# A nanobody interface with a MafI family immunity protein

A helical cysteine, with acidic residues on one side and hydrophobic residues on the other, lay at the heart of the site on the target, a MafI family immunity protein from *Escherichia*. The starting nanobody covered it with CDR3, while CDR1 and CDR2 met the neighbouring surface. Nothing here was measured: all structures and effects on binding were computed. Residues are numbered sequentially along each chain, without an antibody numbering scheme.

Target sequence: MMTTATGIELKEFGENFHDRLSEDELNYALSYIDFGEEPLAFEILCDYICENDLVITKSEYEHLCSF

Starting nanobody sequence: QVQLVESGGGVVQPGRSLRLSCAASGSISSIKIMGWYRQAPGKQRELVASILISTSATNYADSVKGRFTISRDNSKNTMYLQMNSLKPEDTAVYYCYANLFYLDDDGDAKAKIYWGQGTQVTVSS

## The acidic face of the helix

When it came to I113K, in CDR3, predicted binding to the target got better. The binder's Ile113 had rested against target Cys50. Lysine kept that contact and formed salt bridges with target Asp47 and Glu51, although framework Arg45 lost its own bridge to Glu51. A long chain ending in a positive charge probably suited this spot because it could both cover the cysteine and reach the carboxylates. The mutation was carried forward.

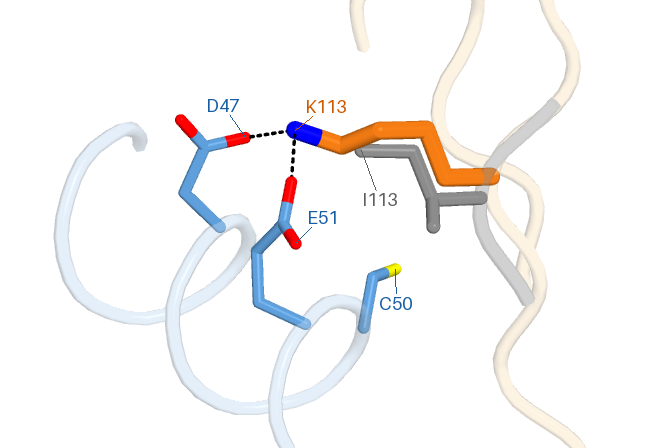
The I113K site, with the old side chain in gray, the new one in orange, and target Asp47, Cys50 and Glu51 in blue. The close-ups each come from a single predicted structure, whose polar contacts are dashed; the text counts only contacts that most of the models share.

As a result of I33T, in CDR1, predicted affinity increased. Isoleucine had lain against target Glu43 and Cys46; threonine gave up the cysteine and hydrogen-bonded to the glutamate, plausibly giving that charged group a more suitable neighbour. Elsewhere, binder Tyr37 settled against target Asp47 and binder Phe101 against target Ile56, while binder Lys113 lost its bridge to Glu51. I33T/I113K became the best design so far.

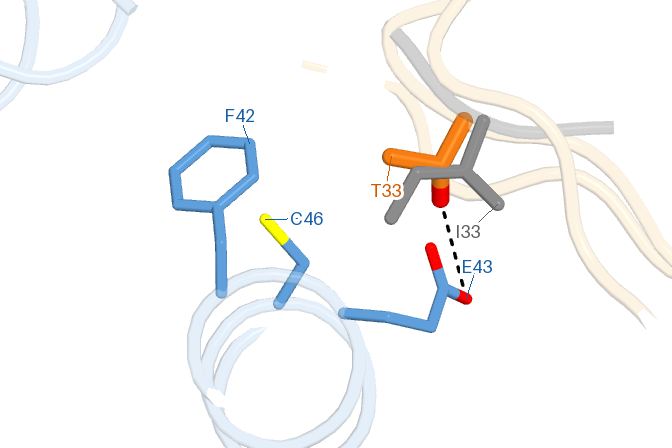
I33T beside target Phe42, Glu43 and Cys46.

## CDR3 around the central cysteine

Next, A109V was examined, and modelled binding was diminished by it. Like alanine, valine touched target Ile56 and Tyr61, and new backbone hydrogen bonds joined the loop to target Ile56 and Leu54. However, binder Ser54, Ala57 and Leu103 lost their respective contacts with target Phe67, Pro39 and Tyr61. The branched side chain may have shifted the nanobody, so that local gains came at a wider cost. Alanine was retained.

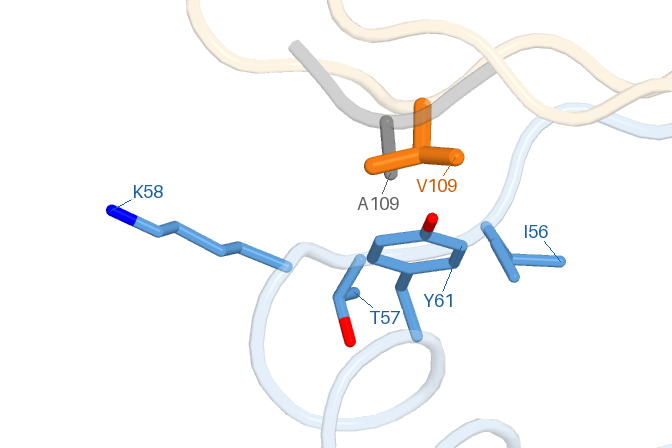
A109V with target Ile56, Thr57, Lys58 and Tyr61.

With A111P, predicted binding got far worse. Binder Ala111 had sat against target Ile49 and Cys50, but the proline variant could not be placed reliably on the target. Proline restricts the backbone and lacks an amide hydrogen, either of which might have disturbed this stretch of CDR3. The mutation was discarded.

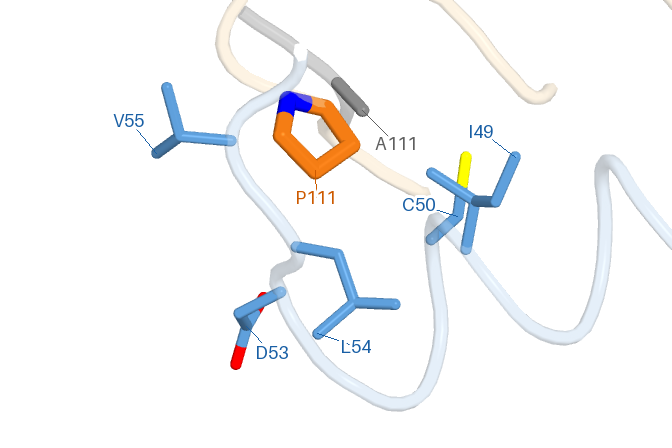
A111P with target Ile49, Cys50, Asp53, Leu54 and Val55.

As a result of N99H, computed affinity rose. Asparagine had hydrogen-bonded to target Asp47 and touched Cys50. Histidine preserved both interactions, added a hydrogen bond to target Glu43 and lay against Cys46 and Asp47. Its ring apparently spanned the acidic residues while covering the helix between them.

In the same model, binder Lys32 bonded to the backbone of target Cys65 and Phe67, and binder Thr33 reached target Phe42. Binder Tyr37 and Phe101 parted from target Asp47 and Ile56, respectively. I33T/N99H/I113K became the best design so far.

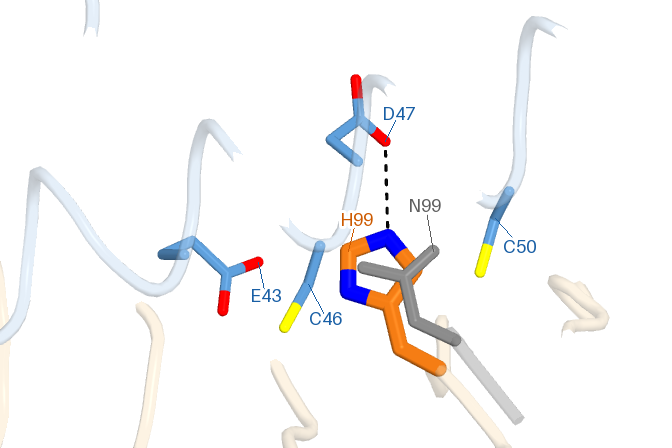
N99H among target Glu43, Cys46, Asp47 and Cys50.

## The hydrophobic flanks

When K32W was examined, predicted binding was greatly diminished. In CDR1, Lys32 had laid its hydrocarbon chain against target Phe42 and Leu64 while bonding to the backbone of Cys65 and Phe67. With tryptophan, no dependable arrangement of the complex emerged. Although the surface was hydrophobic, a broad, rigid indole was probably too large for the space that lysine threaded through. Lysine stayed.

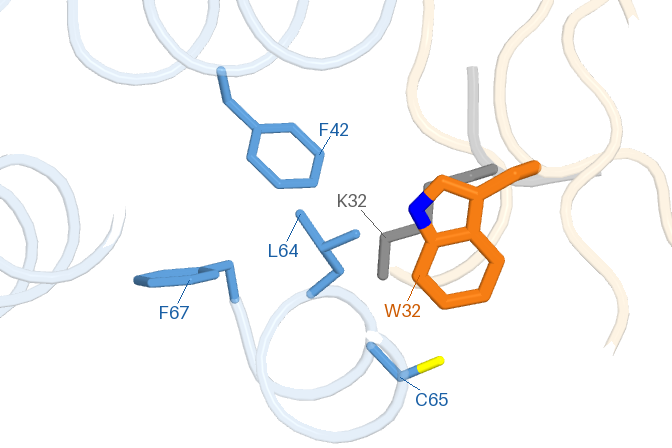
K32W with target Phe42, Leu64, Cys65 and Phe67.

As for A111P, now made in the design carrying His99, modelled binding again got far worse. Alanine had touched target Cys50 in this background, and the variant once more lacked a credible binding geometry. The repetition suggested a problem with the substitution itself, whichever of the two residues occupied binder position 99. It was not kept.

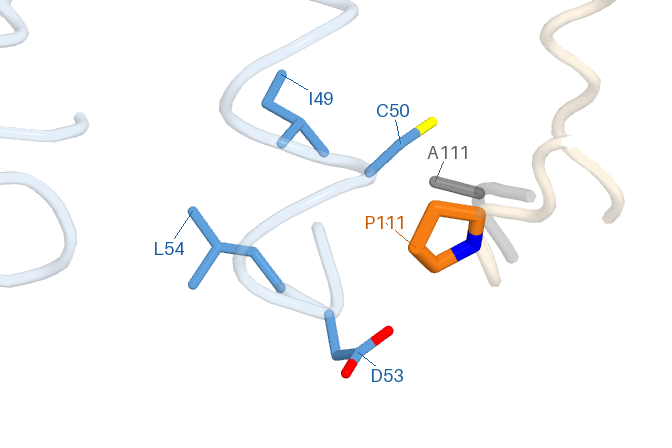
A111P beside target Ile49, Cys50, Asp53 and Leu54.

After L52I, in CDR2, predicted affinity held about level. Leucine had contacted target Phe42, and isoleucine touched both Phe42 and Pro39. The two isomers seemed to cover the aromatic ring comparably, and the added contact brought no evident benefit. The best design so far kept its leucine.

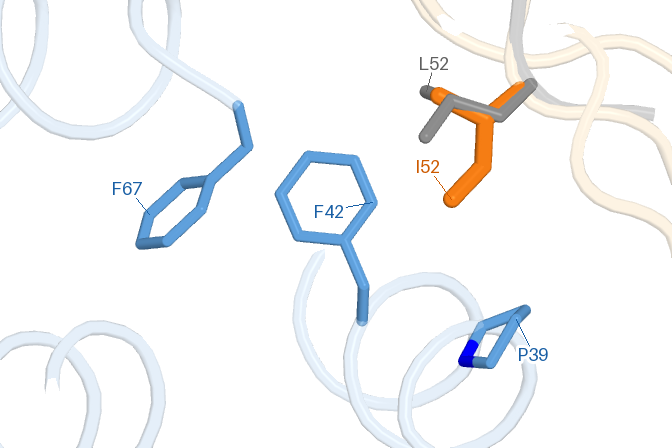
L52I with target Pro39, Phe42 and Phe67.

A109V was then examined in the His99 background, where expected binding was sharply diminished by it. Alanine had fitted against target Ile56 and Tyr61, whereas the valine design could no longer be positioned with confidence. Both tests were consistent with little spare room here, though the contacts did not explain why the penalty was now larger. Alanine remained.

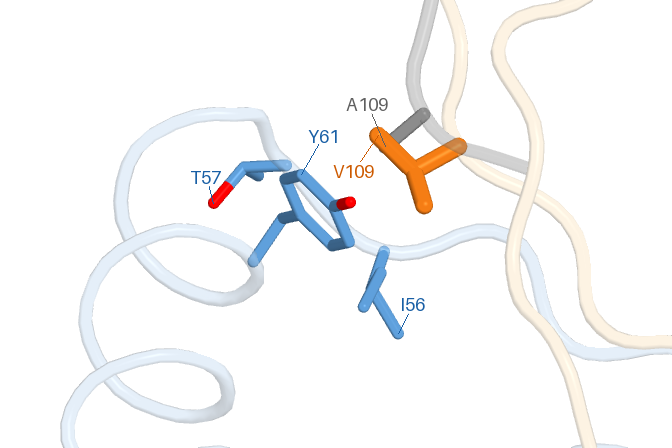
A109V beside target Ile56, Thr57 and Tyr61.

When it came to A111K, predicted binding got much worse. Alanine's contact with target Cys50 gave way to a complex too uncertain to interpret. Taken with the proline results, this suggested that binder position 111 needed a small residue with an ordinary backbone, lying close to the helix. The benefit of lysine at position 113 did not extend to this nearby site, and the mutation was dropped.

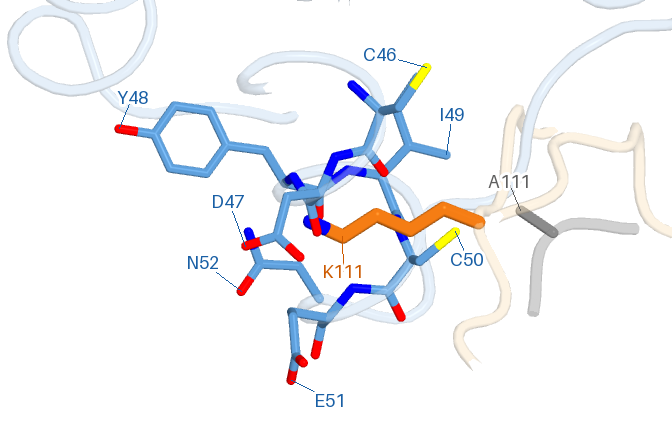
A111K laid onto the earlier design's pose, with target residues Cys46 through Asn52.

## The edges of CDR2 and CDR3

Following S56G, computed affinity was essentially unchanged. Neither serine nor glycine at this CDR2 position made a persistent contact with the target. Removing the side chain therefore seemed to cost nothing, and any added backbone freedom brought no visible gain. Serine was kept.

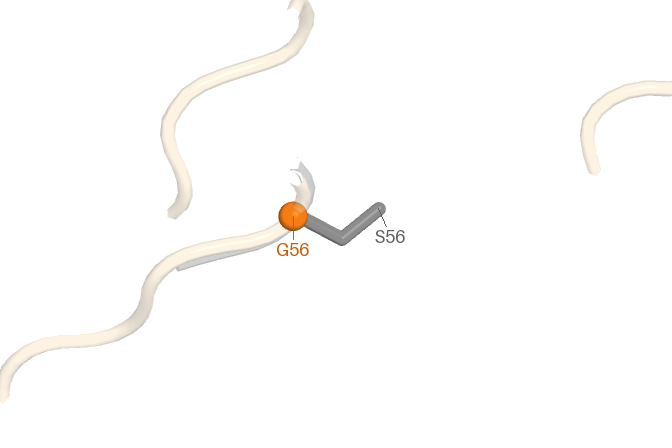
The S56G site, with no target residue near enough to be drawn.

Here Y102V was examined, and predicted binding was severely diminished by it. Binder Tyr102 had only grazed target Tyr61, yet the valine design had no well-defined placement. So faint a contact did not explain the loss. The tyrosine may instead have supported the shape of CDR3, positioning its neighbours Phe101 and Leu103. It was retained.

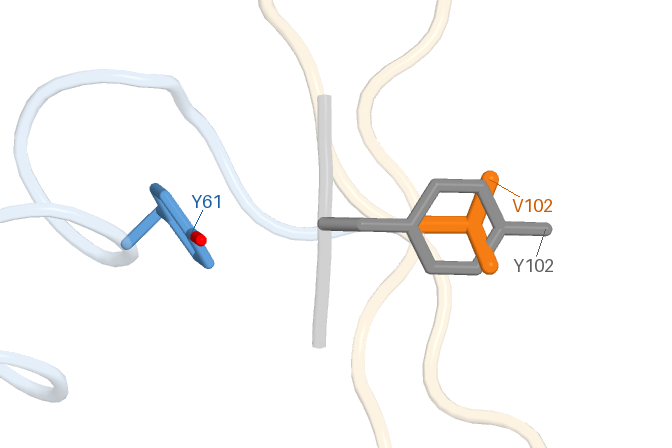
Y102V near target Tyr61.

In the case of T55S, modelled binding stayed about where it was. Threonine in CDR2 had just brushed target Phe67, and serine made no lasting contact. The lost methyl group appeared to contribute little at this edge of the interface, and the mutation was not carried forward.

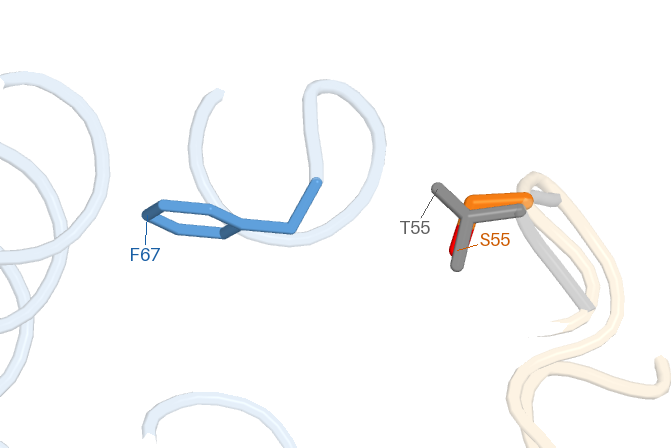
T55S near target Phe67.

## The surface from target Leu64 to Cys50

With K32I, predicted affinity held. Isoleucine preserved lysine's contacts with target Phe42 and Leu64 but lost the hydrogen bonds to the backbone of Cys65 and Phe67, while binder Phe101 regained target Ile56. Set beside the tryptophan result, this implied that an aliphatic chain of suitable size mattered more than the charge, although the regained contact may have offered some compensation. Lysine remained in the best design so far.

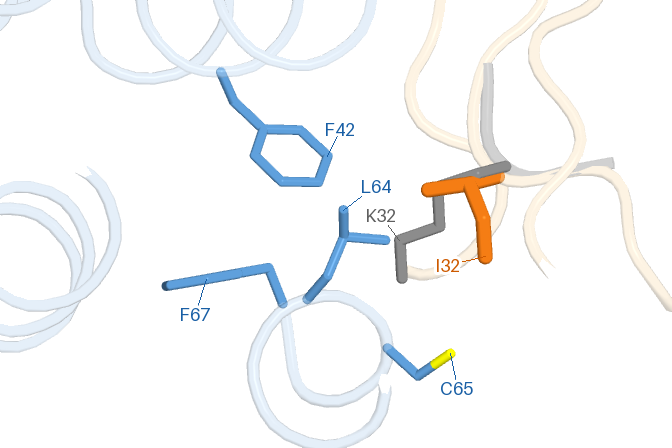
K32I with target Phe42, Leu64, Cys65 and Phe67.

When F101E was examined, computed binding was greatly weakened. The binder's phenylalanine had occupied a hydrophobic patch formed by target Cys46, Ile49, Cys50, Tyr61 and Leu64, and no trustworthy complex was obtained with glutamate. The mutation probably both removed a central nonpolar anchor and demanded the burial of a negative charge beside an already acidic helix. It was rejected.

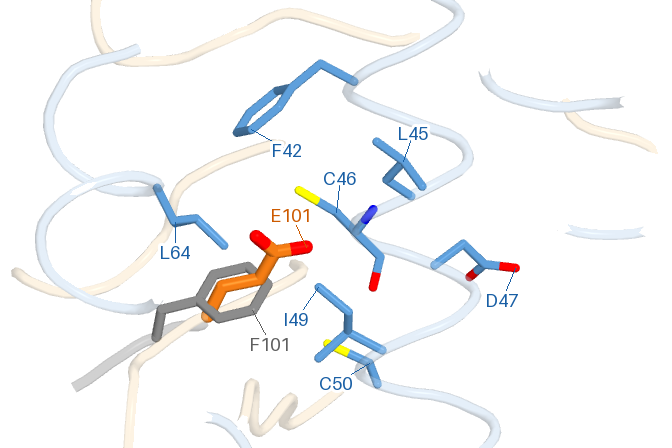
F101E laid onto the earlier design's pose, with target Phe42, Leu45, Cys46, Asp47, Ile49, Cys50 and Leu64.

As for Y102I, predicted binding got far worse. Tyrosine's glancing contact with target Tyr61 again offered little explanation, and the variant's position on the target was unresolved. Isoleucine, like valine, is β-branched and lacks an aromatic ring, so the loop may have depended on the ring or tolerated branching poorly. Tyrosine stayed.

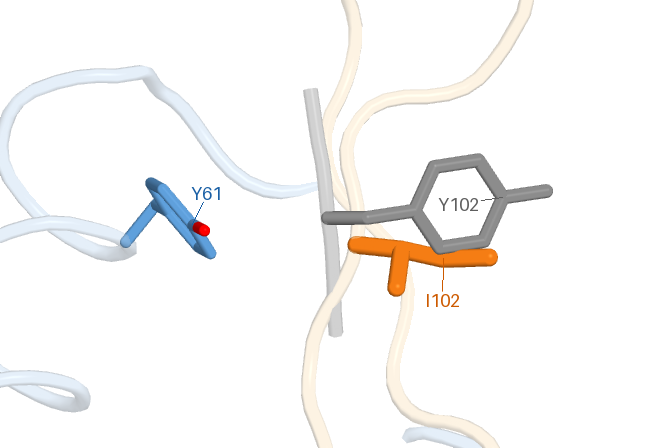
Y102I near target Tyr61.

After K112R, expected affinity remained much the same. Lysine and arginine at this CDR3 position each made only marginal contact with target Cys50. The exchange preserved a long, positive side chain and found no new partner, which probably accounted for its neutrality. It was not adopted.

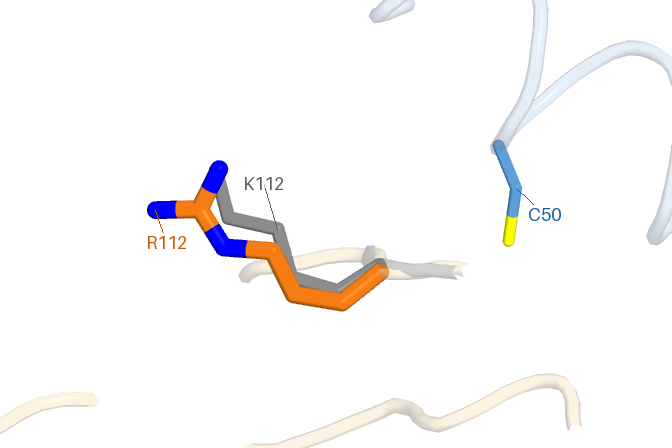
K112R near target Cys50.

## The interface as a whole

The best design overall was I33T/N99H/I113K. It was predicted to bind far better than the starting nanobody, and its interface was modelled with confidence.

Final nanobody sequence: QVQLVESGGGVVQPGRSLRLSCAASGSISSIKTMGWYRQAPGKQRELVASILISTSATNYADSVKGRFTISRDNSKNTMYLQMNSLKPEDTAVYYCYAHLFYLDDDGDAKAKKYWGQGTQVTVSS

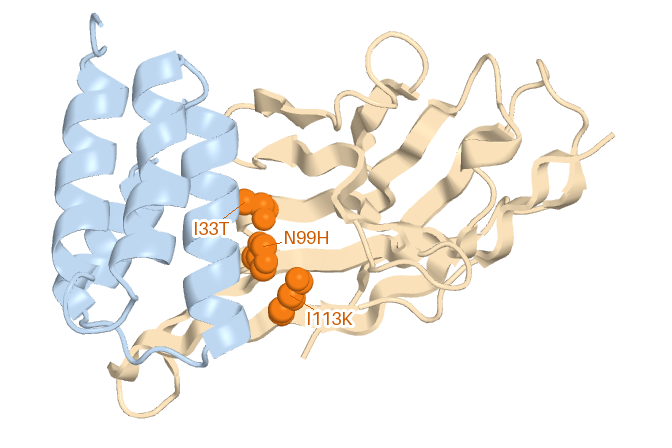
The whole final complex, with the target in pale blue, the binder in pale orange and the side chains that differ from the start as orange spheres.

Along the acidic helix, the predictions favored hydrogen-bond donors and a well-placed positive charge. In the final model, binder Thr33 and Tyr97 bonded to target Glu43, binder His99 linked Glu43 and Asp47, and binder Lys113 formed salt bridges with Asp47 and Glu51.

On the adjoining hydrophobic surface, they favored phenylalanine at binder position 101 and aliphatic chains against target Phe42: lysine or isoleucine at position 32, and leucine or isoleucine at 52. Where CDR3 lay close to the target, alanine was preferred at 109 and 111, and Tyr102 was worth preserving despite its slight contact. Modest mutations at binder positions 55, 56 and 112 made little predicted difference.

The choices to avoid, according to the predictions, were tryptophan at binder position 32, an acidic residue at 101, β-branched aliphatic residues at 102, added bulk at 109, and proline or lysine at 111.